Researcher: Let me put the two sequences down first.
Target, a tetratricopeptide repeat protein from Mucilaginibacter: MKTLILVLLIIYSAWQTETFEQSYQEGFAFLQARNFQSAIAKFKYSYKINRNYKTAYYIALCYSRMHSVDSCKKYAQIVMNDSQTPANYKLESRNMYNSTQSNISVSGRMESETDK
Starting antibody Fv, heavy and light chains: VH: EVQLQQSGTVLARPGASVKMSCEASGYTFTSYVIHWLKKRPGQGLEWIGTISPLVGSTSYNQRFKGKAKLTAVTSTSTAYMELSSLTNEDSAVYYCTRQDITEHYSDILAYWGQGTTLTVSS VL: DIQMTQTTSSLSASLGDRVTISCRASQDISKFLTWYQQKPDGTVKLLIYYASSLYSGVPSRFSGSGSGTDYSLTISNLEQEDVANYFCQQSESLPFTFGGGTKLEIK
Where on the target does this antibody sit?

Modeller: Mostly on helical residues: Q25, E26, F28 to A33, Y57, Y58, L61, R65, N88, Y89 and E92, with R34, N35, M110 and E113 in loops. So the site mixes greasy and aromatic patches with the positive charges of R34 and R65. In the starting model, heavy L54 and V55 pack around A29, heavy D107 forms a salt bridge with R34, and the light chain gathers near R34 and R65. Antibody residues are numbered sequentially along each chain. The structures, and the effect of every substitution, are computed from modelled interfaces; none of it is measured.

Researcher: Trial 1 combines heavy S31->A + heavy D107->N + light S93->D. Would you expect this to destabilise the complex?

Modeller: Yes, the complex is likely destabilised, and by a wide margin, so the start remains the best design so far. Heavy S31, in CDR-H1, bonds to target Q32 through its backbone; heavy D107, in CDR-H3, holds the salt bridge to R34; light S93, in CDR-L3, only grazes R34. The variant has no reliably predicted pose, so its new contacts are unknown. Asparagine has no charge to offer R34, which may contribute, but the three substitutions can't be separated.

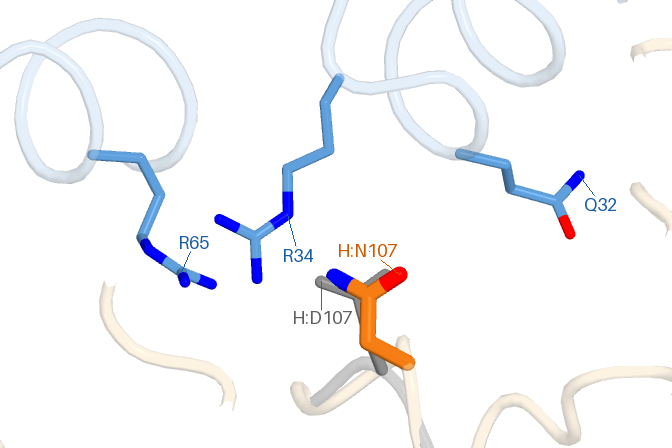
Heavy D107->N laid onto the earlier design's pose, near target Q32, R34 and R65; old side chain gray, new one orange, target residues blue. These views use one predicted model apiece and draw its polar contacts as dashes; the text goes by what most predictions agree on, which may be fewer bonds.

Researcher: Trial 2 is heavy S31->D + heavy L54->V + heavy Y105->S. Would it leave the antibody binding the target any differently from the best design so far?

Modeller: Yes, much more weakly, by prediction; the start still leads. L54, in CDR-H2, packs against target Q25, E26 and A29, and Y105, in CDR-H3, against F28 and L61. Again the model can't place the variant with confidence. Serine is small and polar, a poor substitute for tyrosine beside F28 and L61, so that loss may matter, though nothing here isolates it.

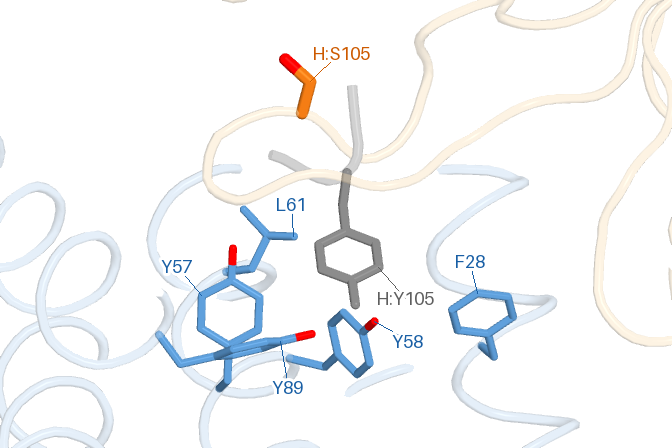
Heavy Y105->S, with target F28, Y57, Y58, L61 and Y89.

Researcher: Trial 3, true or false: heavy V33->E + light F32->E would cost the antibody some of its binding.

Modeller: True; a large loss is predicted, and the start is kept. Heavy V33, in CDR-H1, packs on target Q32, while light F32, in CDR-L1, packs on R65. No dependable pose emerges for the pair. A glutamate facing R65 should be attractive on charge alone, so the contacts don't explain the result; the new charge beside neutral Q32 is one possible cost.

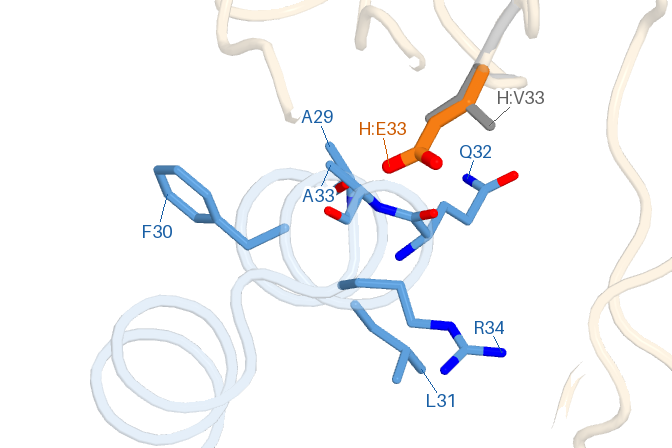
Heavy V33->E laid onto the earlier design's pose, with target A29, F30, L31, Q32, A33 and R34.

Researcher: Trial 4 is heavy H104->F + light F32->Y. Does that make the antibody stick better to the target?

Modeller: Yes, it is predicted to improve binding greatly, and both substitutions carry forward. H104, in CDR-H3, hydrogen-bonds to target E92 and packs on it. F104 gives up that bond but packs across Y57, N88, Y89 and E92, and its backbone bonds to Y57. Neighbouring heavy E103 also gains a hydrogen bond to N88. Light Y32 stays packed on R65, much as F32 was. An aromatic ring probably suits the tyrosines here, though the two substitutions came together.

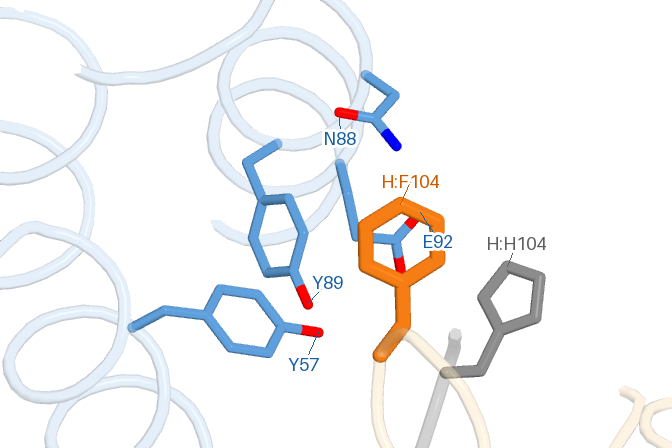
Heavy H104->F, with target Y57, N88, Y89 and E92.

Researcher: Trial 5 builds on that with heavy I101->F + heavy S106->F, both in CDR-H3. Would you expect them to destabilise the complex?

Modeller: No, the complex is likely stabilised, and this pair becomes the best design so far. I101 packs on target F28; F101 reaches both F28 and Q32. S106 has no steady contact, whereas F106 packs on F28, L31, Y58 and L61. The pose shifts: heavy V33 now touches A33 too, while F104 loses its backbone bond to Y57 and Y105 loses its packing on F28 and L31. The likely gain is more aromatic surface against a greasy patch.

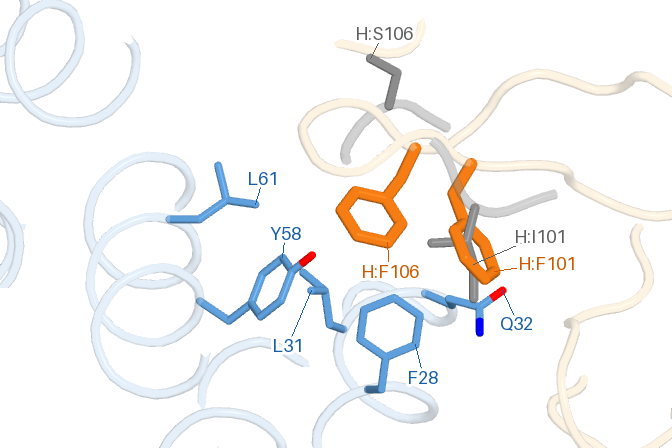
Heavy S106->F and heavy I101->F, with target F28, L31, Q32, Y58 and L61.

Researcher: Trial 6 changes the same two positions again, with heavy F101->L + heavy F106->P + light L94->F. Would the antibody bind any differently from the best design so far?

Modeller: Yes, far more weakly, according to the prediction, so the phenylalanines stay. L101 keeps target F28 but loses Q32; P106 keeps F28 and L31 and L61 but loses Y58. Light F94, in CDR-L3, holds R34 and adds A33. The pose moves, bringing heavy Q99 onto Q32, the F104 backbone bond back to Y57 and a Y105 hydrogen bond to E92. It also drops V33 from A33, S57 from F30 and the S59 side-chain bond to the A33 backbone. Losing two aromatic rings in CDR-H3 may be part of the cost, but light L94->F is mixed in.

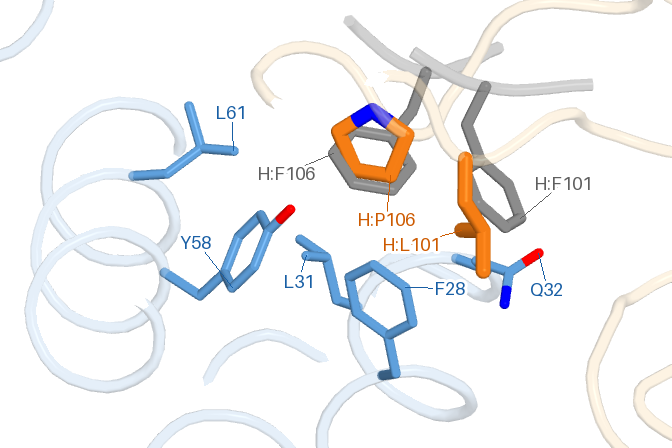
Heavy F106->P and heavy F101->L, with target F28, L31, Q32, Y58 and L61.

Researcher: Trial 7, true or false: heavy V33->S + heavy Q99->A + light L94->Y would cost the antibody some binding.

Modeller: False; it is predicted to gain binding, and all three substitutions are kept. V33 packs on target Q32 and A33; S33 instead bonds to Q32 through its backbone. Q99, in CDR-H3, has only a marginal contact with Q32, and A99 has none that lasts. Light Y94 still packs on R34. As the pose shifts, heavy T50 packs on A33 and heavy S52 packs on A29 and bonds to its backbone, while light Y32 and the S91 backbone let go of R65. The new CDR-H2 contacts may account for the gain, but no single substitution can claim it.

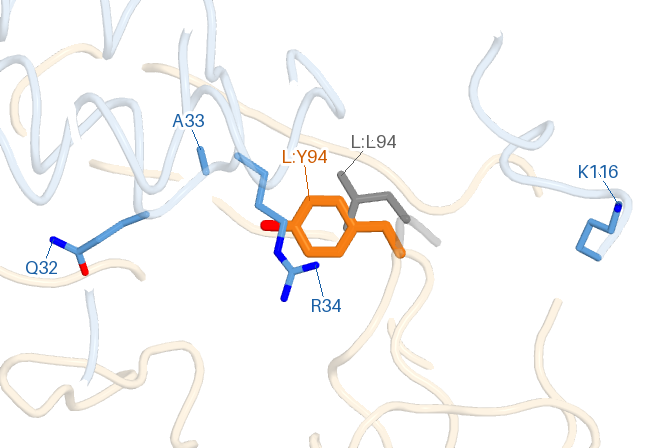
Light L94->Y, with target Q32, A33, R34 and K116.

Researcher: For trial 8, does heavy L54->K + heavy S57->I + light Y94->E make the antibody stick better?

Modeller: No, it is expected to make binding much worse, and the best design so far is unchanged. K54 keeps target A29 but loses Q25 and E26. I57, also in CDR-H2, holds F30 and adds A33, and light E94 adds a salt bridge to its packing on R34. Heavy E103 regains N88, and light Y32 and the S91 backbone regain R65. Against that, T50 leaves A33 and S52 loses both its contacts with A29. Trading greasy leucine for a charge beside A29 may hurt, and the new salt bridge evidently doesn't make up for the combined losses.

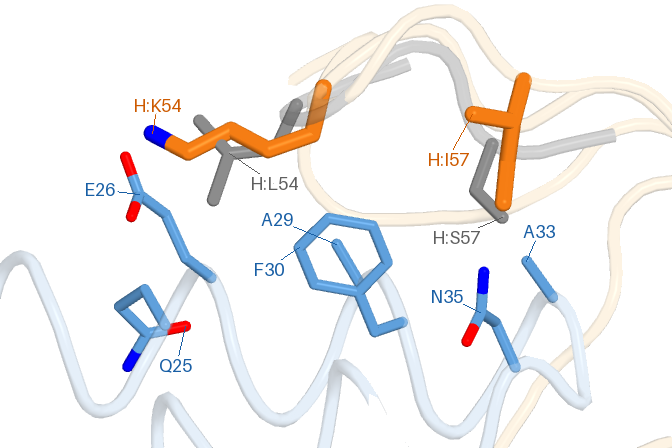
Heavy L54->K and heavy S57->I, with target Q25, E26, A29, F30, A33 and N35.

Researcher: Trial 9 is heavy S31->E + heavy F104->M + light F96->Y. Would you expect it to destabilise the complex?

Modeller: Yes, the complex is likely destabilised, strongly, and none of the three is adopted. E31 keeps the backbone bond to target Q32. M104 still packs on Y57, N88, Y89 and E92, and its backbone bonds to Y57. Light Y96, in CDR-L3, nearly loses R34, on which F96 packs. The pose shifts: S33 gains side-chain contact with Q32 and the E103 backbone bonds to Y89, but T50 leaves A33 and F106 leaves F28 and L31. Methionine isn't aromatic, which may matter beside two tyrosines, though the shared contacts at 104 look much alike.

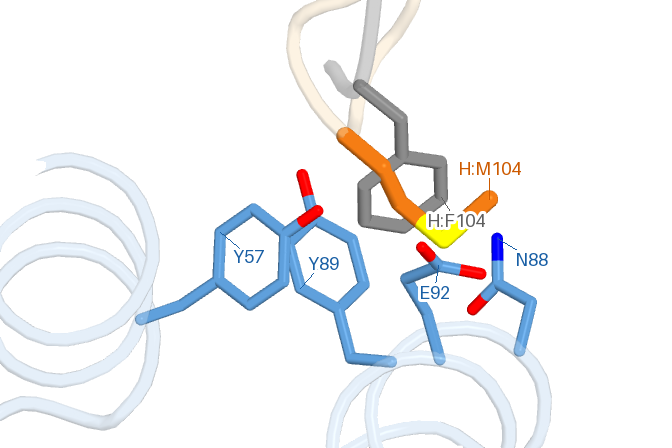
Heavy F104->M, with target Y57, N88, Y89 and E92.

Researcher: Trial 10 is heavy S31->G + heavy E103->K. Would the antibody bind differently from the best design so far?

Modeller: Yes, more weakly, by prediction, so S31 and E103 remain. G31 preserves the backbone bond to target Q32. E103, in CDR-H3, bonds to Y58 through its backbone and packs on Y89; K103 keeps only the packing. That missing bond is a plausible reason, but the glycine came along with it.

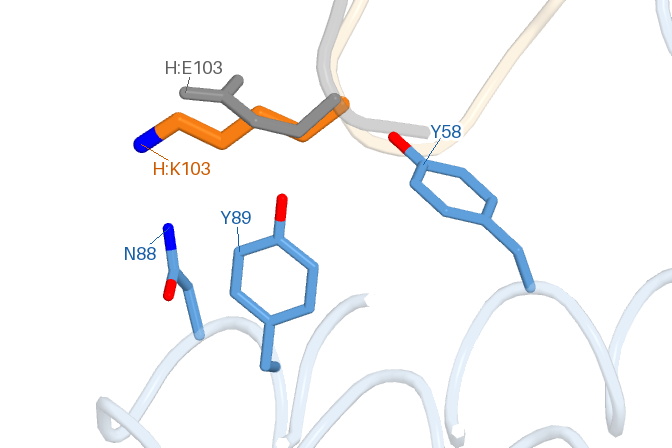
Heavy E103->K, with target Y58, N88 and Y89.

Researcher: Trial 11 tests light E92->Y alone. True or false: it would cost the antibody some binding.

Modeller: False; binding is predicted to be retained, at about the same level. With no gain, E92 stays. This CDR-L3 residue bonds to target R34 and R65 through its backbone, and Y92 does likewise. A backbone contact depends less on the side chain, which probably explains the tolerance.

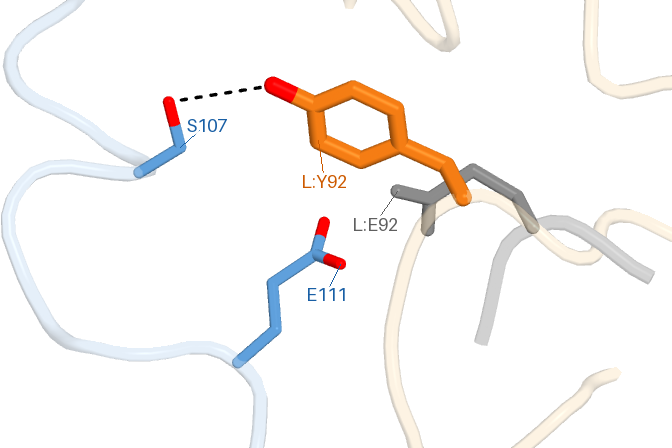
Light E92->Y, with target S107 and E111.

Researcher: Trial 12 is also a single substitution, light F96->L. Does it make the antibody stick better?

Modeller: Yes, it is predicted to improve binding, and L96 carries forward. F96 packs on target R34, while L96 hardly reaches it. Yet its neighbours gain: light S93 packs on M110, and the Y94 side chain bonds to the Q32 backbone. A smaller side chain may let the rest of the loop settle better. Here the credit does belong to one substitution.

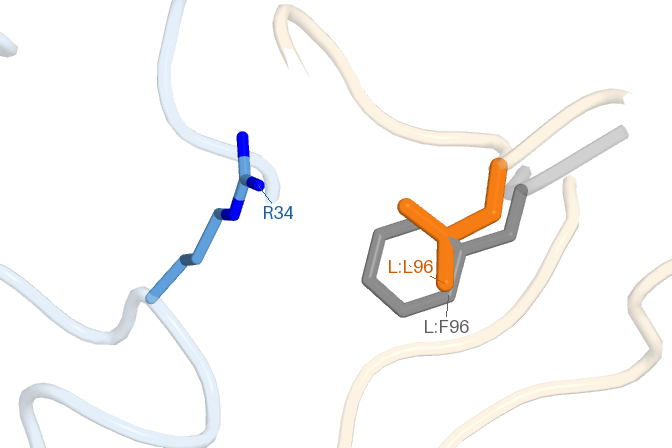
Light F96->L, with target R34.

Researcher: Trial 13 returns to CDR-H2 with heavy L54->K + heavy V55->I. Would you expect that to destabilise the complex?

Modeller: Yes, the complex is likely destabilised, by a large margin, and L54 and V55 stay. K54 holds target Q25 and A29 but loses E26; I55 holds A29 and F30 but also loses E26. The pose shifts, T50 leaves A33, S52 loses its bond to the A29 backbone, and S57 leaves F30. As in trial 8, a charged lysine replacing leucine beside A29 is a likely problem, but again it has company.

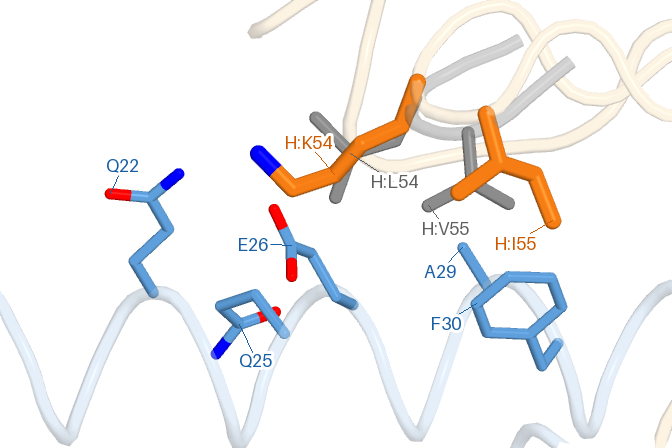
Heavy L54->K and heavy V55->I, with target Q22, Q25, E26, A29 and F30.

Researcher: Trial 14 is heavy T50->F + light Q27->S. Would binding differ from the best design so far?

Modeller: Yes, it is predicted to be far weaker, and neither substitution is taken up. F50, in CDR-H2, still packs on target A33, as T50 does. Light residue 27, in CDR-L1, has no steady contact before or after. What disappears is nearby: the S31 backbone bond to Q32, the S52 bond to the A29 backbone and the S57 packing on F30. The much larger phenylalanine may crowd these neighbours.

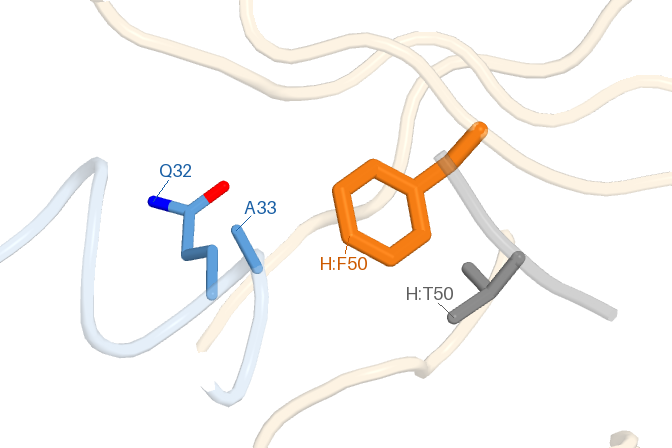
Heavy T50->F, with target Q32 and A33.

Researcher: Trial 15, true or false: light S91->D + light L96->F would cost the antibody some binding.

Modeller: True; a loss is predicted, and S91 and L96 stay. D91, in CDR-L3, keeps its backbone bond to target R34. F96 packs on R34 again, and heavy F106 gains L61, but light S93 leaves M110 and Y94 loses its bond to the Q32 backbone. Those two contacts arrived with L96, so their loss fits a preference for leucine, though S91->D could also contribute.

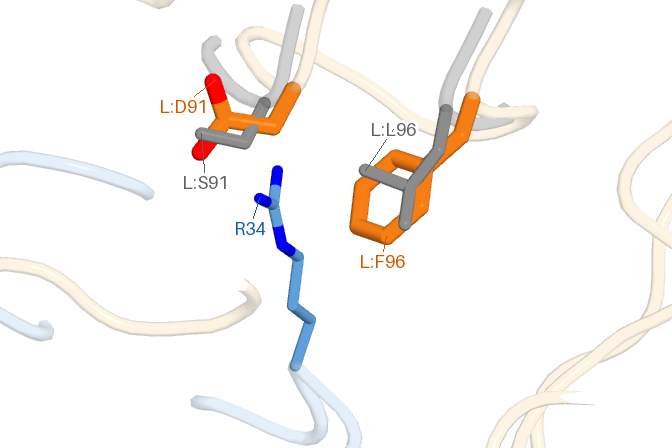
Light S91->D and light L96->F, with target R34.

Researcher: So which design leads overall?

Modeller: The one from trial 12, predicted to bind far more strongly than the start.
Final antibody Fv, heavy and light chains: VH: EVQLQQSGTVLARPGASVKMSCEASGYTFTSYSIHWLKKRPGQGLEWIGTISPLVGSTSYNQRFKGKAKLTAVTSTSTAYMELSSLTNEDSAVYYCTRADFTEFYFDILAYWGQGTTLTVSS VL: DIQMTQTTSSLSASLGDRVTISCRASQDISKYLTWYQQKPDGTVKLLIYYASSLYSGVPSRFSGSGSGTDYSLTISNLEQEDVANYFCQQSESYPLTFGGGTKLEIK

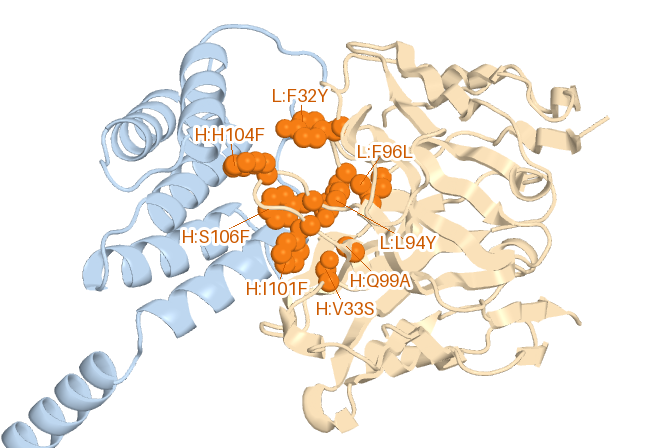
The whole final complex, target pale blue and antibody pale orange, with the side chains that differ from the start as orange spheres.

Researcher: What does this target want from a binder?

Modeller: The predictions favor aromatic side chains in CDR-H3: F101 and F106 against target F28, with Q32 and L31 alongside, and F104 against Y57 and Y89. Every trial that replaces these phenylalanines scores worse, though always in combination. D107 supplies a negative charge for R34 and is best kept.

In CDR-H2, they favor greasy L54 and V55 around A29, with small T50, S52, S57 and S59 beside them. Avoid lysine at 54, which appears in two large predicted losses, and be wary of bulk at 50. In CDR-H1, S33 belongs to an improved combination, while glutamate there belongs to a poor one. S31 works through its backbone; alanine, aspartate, glutamate and glycine all appear in weaker combinations, so its own role is unresolved.

In the light chain, leucine at 96 has the clearest support, because it was tested alone. Y94 suits R34 and the Q32 backbone, and S91 meets R34 through its backbone. E92 tolerates tyrosine in trial 11, but in the final model it also forms a salt bridge with R65, and that setting wasn't retested. The broader lesson is to judge a substitution by what it does to its neighbours as well as by its own contacts: a new salt bridge or extra packing can still come with a weaker predicted complex.